The binder covers a face of a carboxypeptidase regulatory-like domain-containing protein from Blastopirellula, made up of several strands, a short helix and the loops around them. The surface mixes hydrophobic side chains with serines, a histidine and lysines. A 63-residue minibinder lays two helices across it.

Target sequence: MKTRKAVGLGLVALLIGTLGCTAERRLPDRIDVTGKVTLGGEPLPAGSISFSSEKDIADGMVASADIKDGQYAAKVPLGEKKVVIHSIIQTSDPAHEFMDLIPVQYNKKSTLTADVSVGNSEFDFHLTK

Starting binder: DEEEKRREVRKFVIIVLIYFKDSDDKEEIKEYALRLASELKNRNPEAAEIVKEILKFIFELLD

A model of the two together, with the target as the first chain:
Amino acid sequence: MKTRKAVGLGLVALLIGTLGCTAERRLPDRIDVTGKVTLGGEPLPAGSISFSSEKDIADGMVASADIKDGQYAAKVPLGEKKVVIHSIIQTSDPAHEFMDLIPVQYNKKSTLTADVSVGNSEFDFHLTK
Amino acid sequence: DEEEKRREVRKFVIIVLIYFKDSDDKEEIKEYALRLASELKNRNPEAAEIVKEILKFIFELLD
């Protein structure tokens, strides 16, 4: 009668074979995304733009950039994104000291999207008033 | 740096006030506020910590 412990020596050999394959297929975590933003046909002088997915929100990875002279550049995680645009101004009306020049359909209720991928990283947004 | 932190916290509060002062949709407020906080975490982690405390109070009031 024999009492032998099974020895898992084969597990190391199996792991060696898989490591080399995975290193060849990495995609960048984030890529450069650029574009133009207009409001009512004019370049938006100043504002902010952000790109999110449900995962980005949960992970604290929502990307954003300032819009300056109708242009922006941001480093954005790959994937389908919801796009939100704001342009907050300070007014001289004490009852409405702050307002957003961007309609709610482009922020709180945004339907703007961008499918961020290698080779698809320029997105222009032509907003109506 | 301390001024940049204050500006970011103020901007967060202004956006929330502009868009949610009359809203009855508690879930929409929570979702949008979390999105703003996640954005701020990338841009200014120190300001994001302050905003996280503000969000705790906002979410308590909404419940």

All structures and all gains or losses in binding are computed, and none has been checked by experiment. Each step makes one or more swaps in the binder and is compared with the baseline, the best design up to that point.

## Step 1: I15L

Binder I15, in the first helix, rests against target H86 and I88. With leucine there, predicted affinity is lower. L15 touches the same residues, but binder Y19 and E28 lose contacts with target K108. The differently branched side chain may seat the helix a little differently. Isoleucine stays.

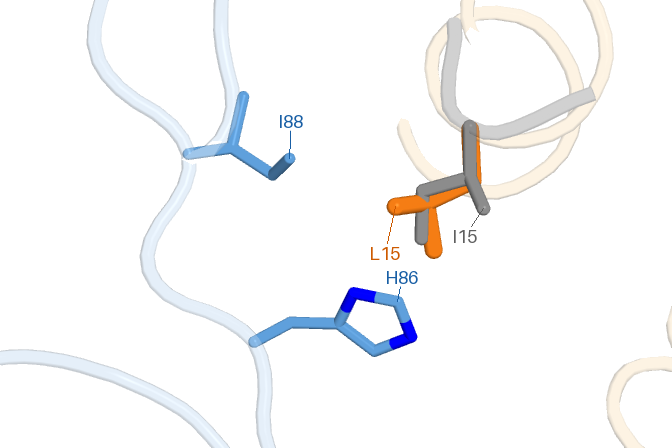
I15L beside target H86 and I88, with the old side chain in gray, the new one in orange and target residues in blue. In every panel, a dashed line is a polar contact in that particular model; the text follows the consensus of the predictions, so the two can differ.

## Step 2: E28H

In the second helix, binder E28 lies against target K108 and forms a salt bridge with K109. The histidine variant is far less likely to bind, by the model, and is dropped. It cannot be placed reliably on the target, plausibly because the negative charge facing these lysines is gone.

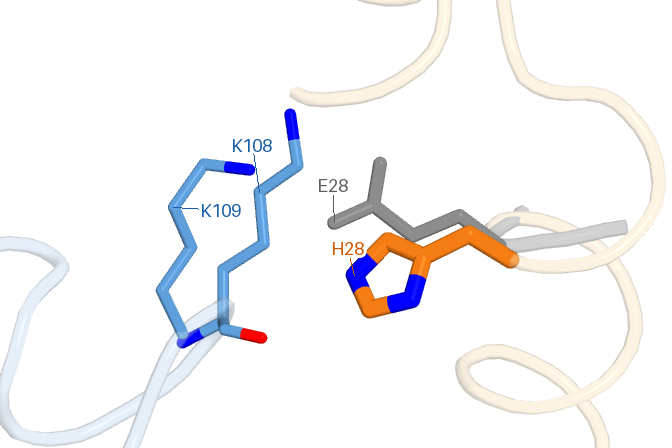
E28H, overlaid on the earlier pose, with target K108 and K109.

## Step 3: E31Y

Binder E31, in the second helix, makes no lasting contact with the target. The swap to tyrosine is computed to be favorable and gives a new baseline. Y31 leans on target I57, while binder R35 gains contacts with target S50 and V62. The ring probably helps by covering hydrophobic surface that glutamate leaves unused.

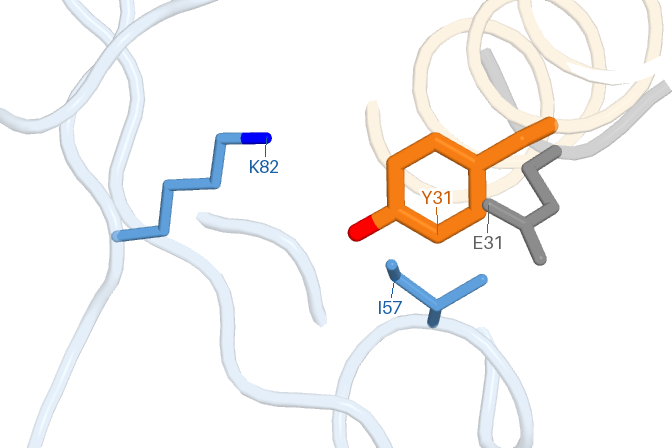
E31Y with target I57 and K82.

## Step 4: R35W

Binder R35, midway along the second helix, hydrogen-bonds to target S50, S52 and the K82 backbone, and lies against I57, V62 and V84. Tryptophan makes a much poorer predicted binder and is rejected. No dependable pose emerges. A rigid, bulky ring likely cannot reproduce arginine's reach and spread of hydrogen-bond donors.

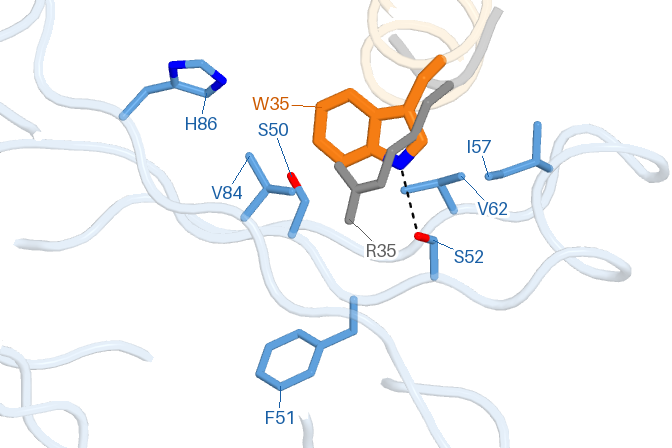
R35W among target S50, S52, I57, V62 and V84.

## Step 5: N42S

Late in the second helix, binder N42 touches target M61 and V62 and hydrogen-bonds to R30 and the backbone of G60 and V62. Serine leaves predicted affinity about the same, so the baseline stands. S42 retains only the M61 contact, which suggests that the hydrogen bonds here add little.

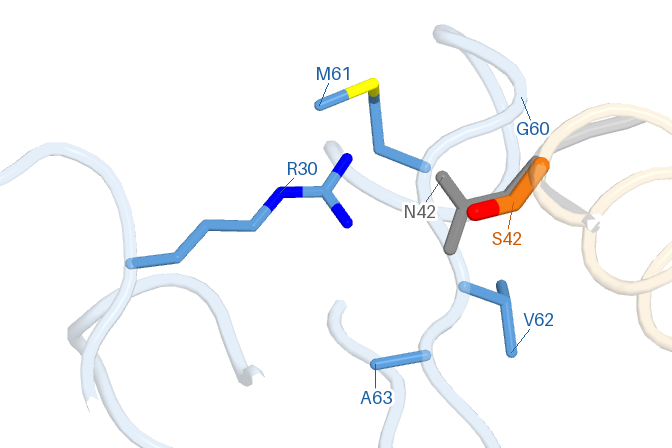
N42S near target R30, G60, M61 and V62.

## Step 6: Y31Q/Y32N

Binder Y31 covers target I57, while Y32 touches V84, H86 and K108 and hydrogen-bonds to H86. The pair is computed to be roughly neutral and is not adopted. Q31 has no stable partner, and N32 stays against target K108 and bonds to its backbone. Binder R35 also loses hydrogen bonds, so the contacts do not explain why the variant holds up.

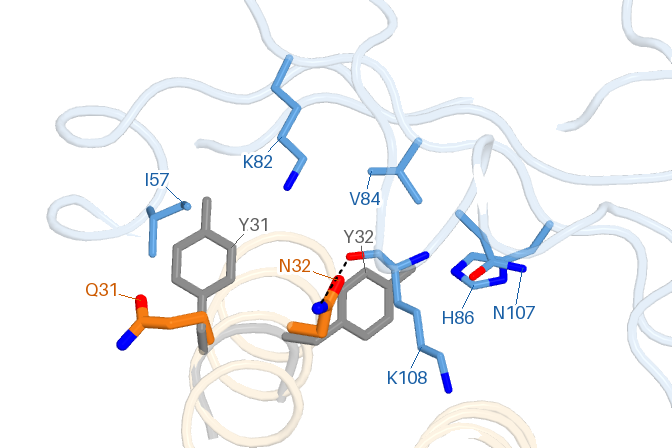
Y31Q/Y32N with target I57, V84, H86 and K108.

## Step 7: K21R/L40V

Binder K21, in the first helix, hydrogen-bonds to the backbone of target A95, and L40, in the second, has no regular target contact. Together the swaps are predicted to stabilize the complex, and both enter the baseline. R21 bonds to the backbone of target F98, while V40 remains out of contact. Binder S23 and L34 now reach target K108 and I57, respectively. The new backbone bond or a subtle repacking of the helices could be responsible.

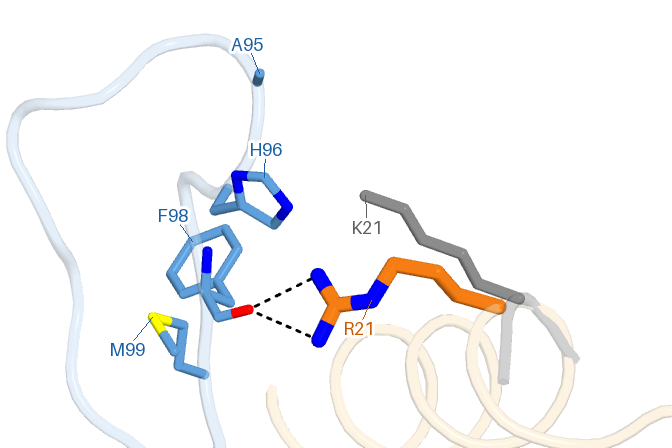
K21R with target A95, H96, F98 and M99.

## Step 8: Y32N/L34K

In this baseline, binder Y32 hydrogen-bonds to target K82 and the K108 backbone, and L34 touches I57. The variant is about as likely to bind, by the model, and the baseline is unchanged. N32 preserves the K108 bond but not the one to K82. K34 still meets target I57, presumably because lysine's carbon chain can stand in for leucine.

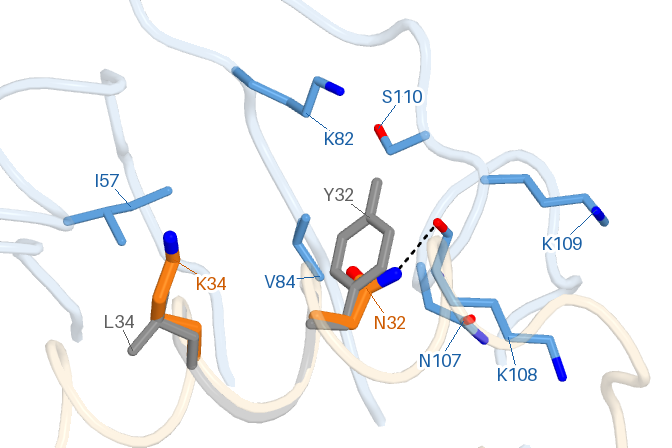
Y32N/L34K with target I57, K82 and K108.

## Step 9: I18F/E39H

Binder I18 sits against target I88 and F98. On the other helix, binder E39 touches target V62 and hydrogen-bonds to S64. This pair is computed to be strongly unfavorable and is discarded. The model finds no convincing placement. Phenylalanine may crowd the hydrophobic patch, or histidine may fit poorly beside S64; either could account for the result.

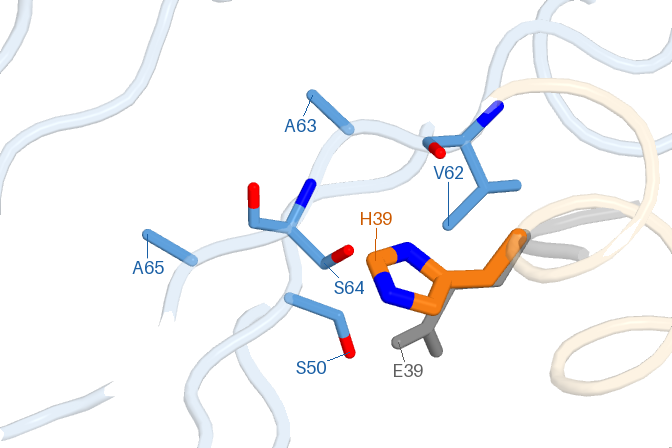
E39H, overlaid on the earlier pose, with target S50, V62 and S64.

## Step 10: Y31E/R35H

Binder Y31 now hydrogen-bonds to target E54 as well as touching I57, and R35 holds its network around target S50, S52 and K82. Predicted affinity is lower with these swaps, and neither is kept. E31 falls out of contact. H35 still bonds to target S50 and touches I57 and V62, but misses S52, K82 and V84. Both losses may contribute.

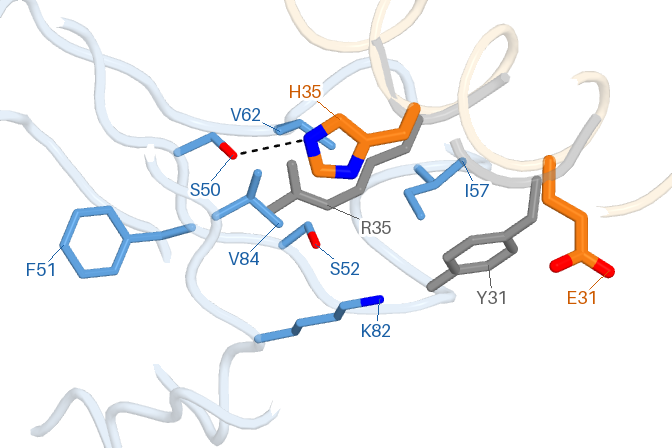
Y31E/R35H with target S50, S52, I57, V62, K82 and V84.

## Step 11: R35A

Alanine trims back the binder side chain that spans target S50, S52, K82 and the neighboring hydrophobic residues. The swap is predicted to destabilize the complex greatly, so arginine remains. A35 touches only target I57. With both a large ring and a methyl group faring badly as single swaps, the site appears to need arginine's combination of length and hydrogen bonding.

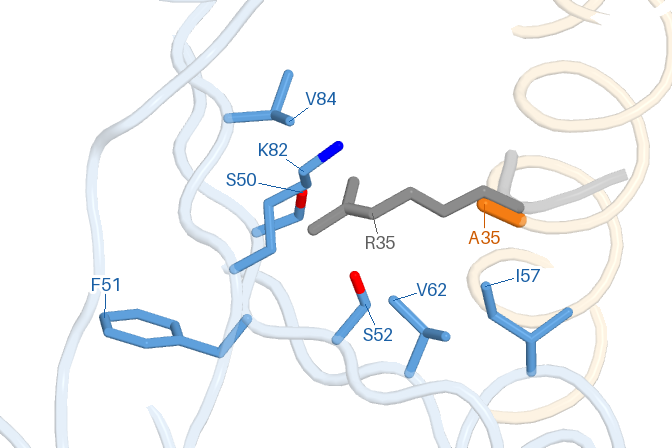
R35A with target S50, S52, I57, V62, K82 and V84.

## Step 12: E28K/R35F

Binder E28 pairs with target K109, and R35 bonds to target S50, S52 and K82. The double swap yields a far poorer predicted binder and is set aside. The pose shifts and K28 loses touch with the target, perhaps repelled by the lysines there. F35 contacts target S52, I57, V62 and V84 but cannot form arginine's hydrogen bonds. The effects of the two swaps cannot be separated.

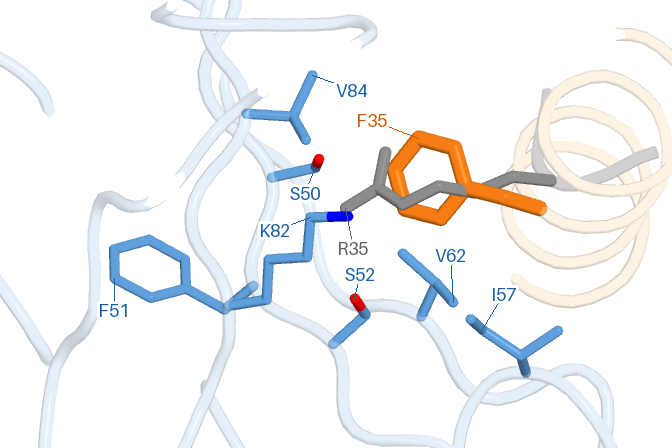
R35F with target S50, S52, I57, V62, K82 and V84.

## Step 13: Y31H/E39R

Binder Y31 contacts target E54 and I57, while E39 lies by target V62 and bonds to S64. By the model, this variant is much less likely to bind, and it is not retained. Its position on the target is uncertain. Since Y31 was replaced without evident cost in step 6, suspicion falls on the charge reversal at 39, although that swap is not tested alone.

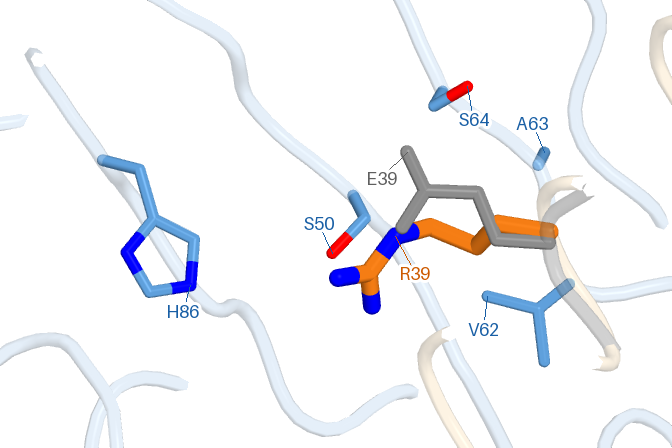
E39R, overlaid on the earlier pose, with target S50, V62, S64 and H86.

## Step 14: K11R/D22E

In the first helix, binder K11 has no consistent target partner and D22 only grazes target K108. Predicted affinity is higher with the pair, which becomes the baseline. R11 hydrogen-bonds to target S48, and E22 forms a salt bridge and a backbone hydrogen bond with K108. Each swap keeps its charge while extending its reach, so either or both may explain the gain.

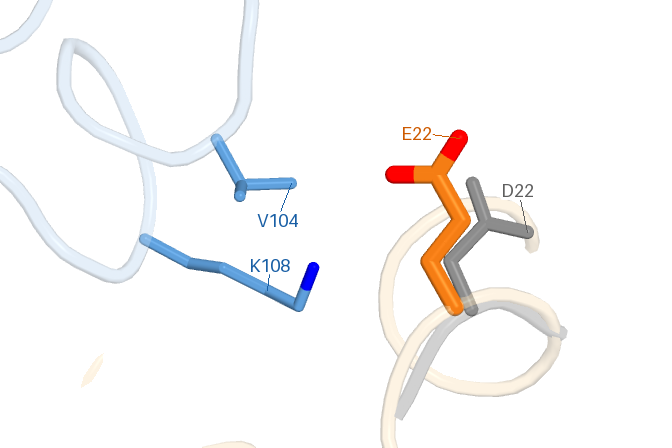
D22E with target V104 and K108.

## Step 15: I15L/E28D

Binder I15 touches target H86 and I88, and E28 contacts target K108 and K109. These conservative swaps are computed to be unfavorable and are left out. L15 keeps its neighbors, but binder Y19 loses its hold on target H86. D28 makes no lasting contact, apparently being too short for the salt bridge. Because I15L was unfavorable alone, the cost of E28D is uncertain.

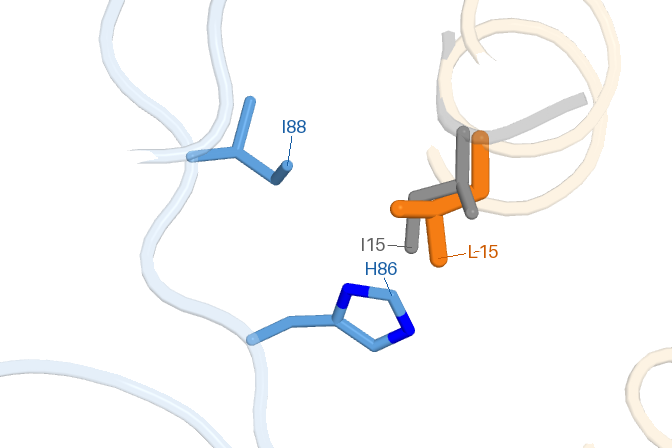
I15L with target H86 and I88.

## Step 16: Y32N

Binder Y32 lies against target K108 and hydrogen-bonds to its backbone and to K82. Asparagine alone leaves predicted affinity essentially unchanged, and the baseline keeps tyrosine. N32 maintains the K108 contacts, while binder E39 gains a bond to target S50 and Y31 loses its contacts with E54. In line with steps 6 and 8, the ring at 32 seems dispensable.

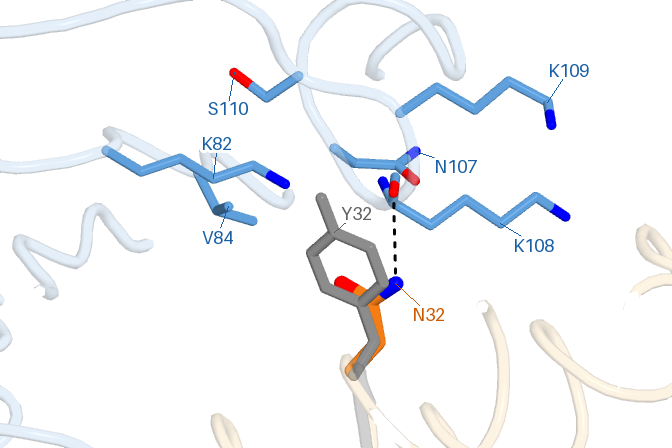
Y32N with target K82, V84 and K108.

## What the target wants

The best design overall is the baseline from step 14, carrying K11R/K21R/D22E/E31Y/L40V. It is a far better predicted binder than the starting design, and its interface is modelled with confidence.

Final binder: DEEEKRREVRRFVIIVLIYFRESDDKEEIKYYALRLASEVKNRNPEAAEIVKEILKFIFELLD

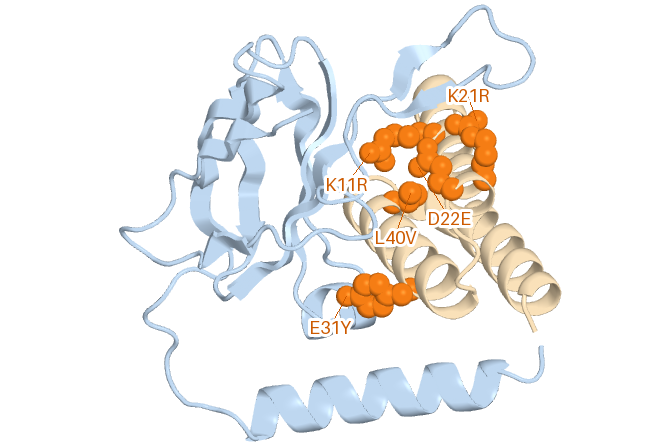
The final complex, with the target in pale blue, the binder in pale orange and side chains that differ from the start as orange spheres.

The predictions favor arginine at binder position 35, bonding to target S50, S52 and the K82 backbone while lying along I57, V62 and V84. They also favor glutamate at 28, with the charge and length to reach target K109. Glutamate at 39, beside target S64, looks worth keeping, though it was only ever replaced alongside another swap.

On the first helix, binder I14, I15 and I18 cover the patch formed by target H86, I88, F98 and M99, with isoleucine preferred to leucine at 15. Binder Y19 adds contacts with target H86 and K108 but was never varied.

Around this core, the predictions favor tyrosine over glutamate at binder position 31, next to target I57. Long charged side chains at 11, 21 and 22 reach target S48, the F98 backbone and K108, respectively, though each arrived as part of a pair. Binder positions 32, 34 and 42 tolerate the polar replacements tried.

The main things to avoid are replacing binder R35 with a short or aromatic residue and removing the negative charge that faces target K108 and K109.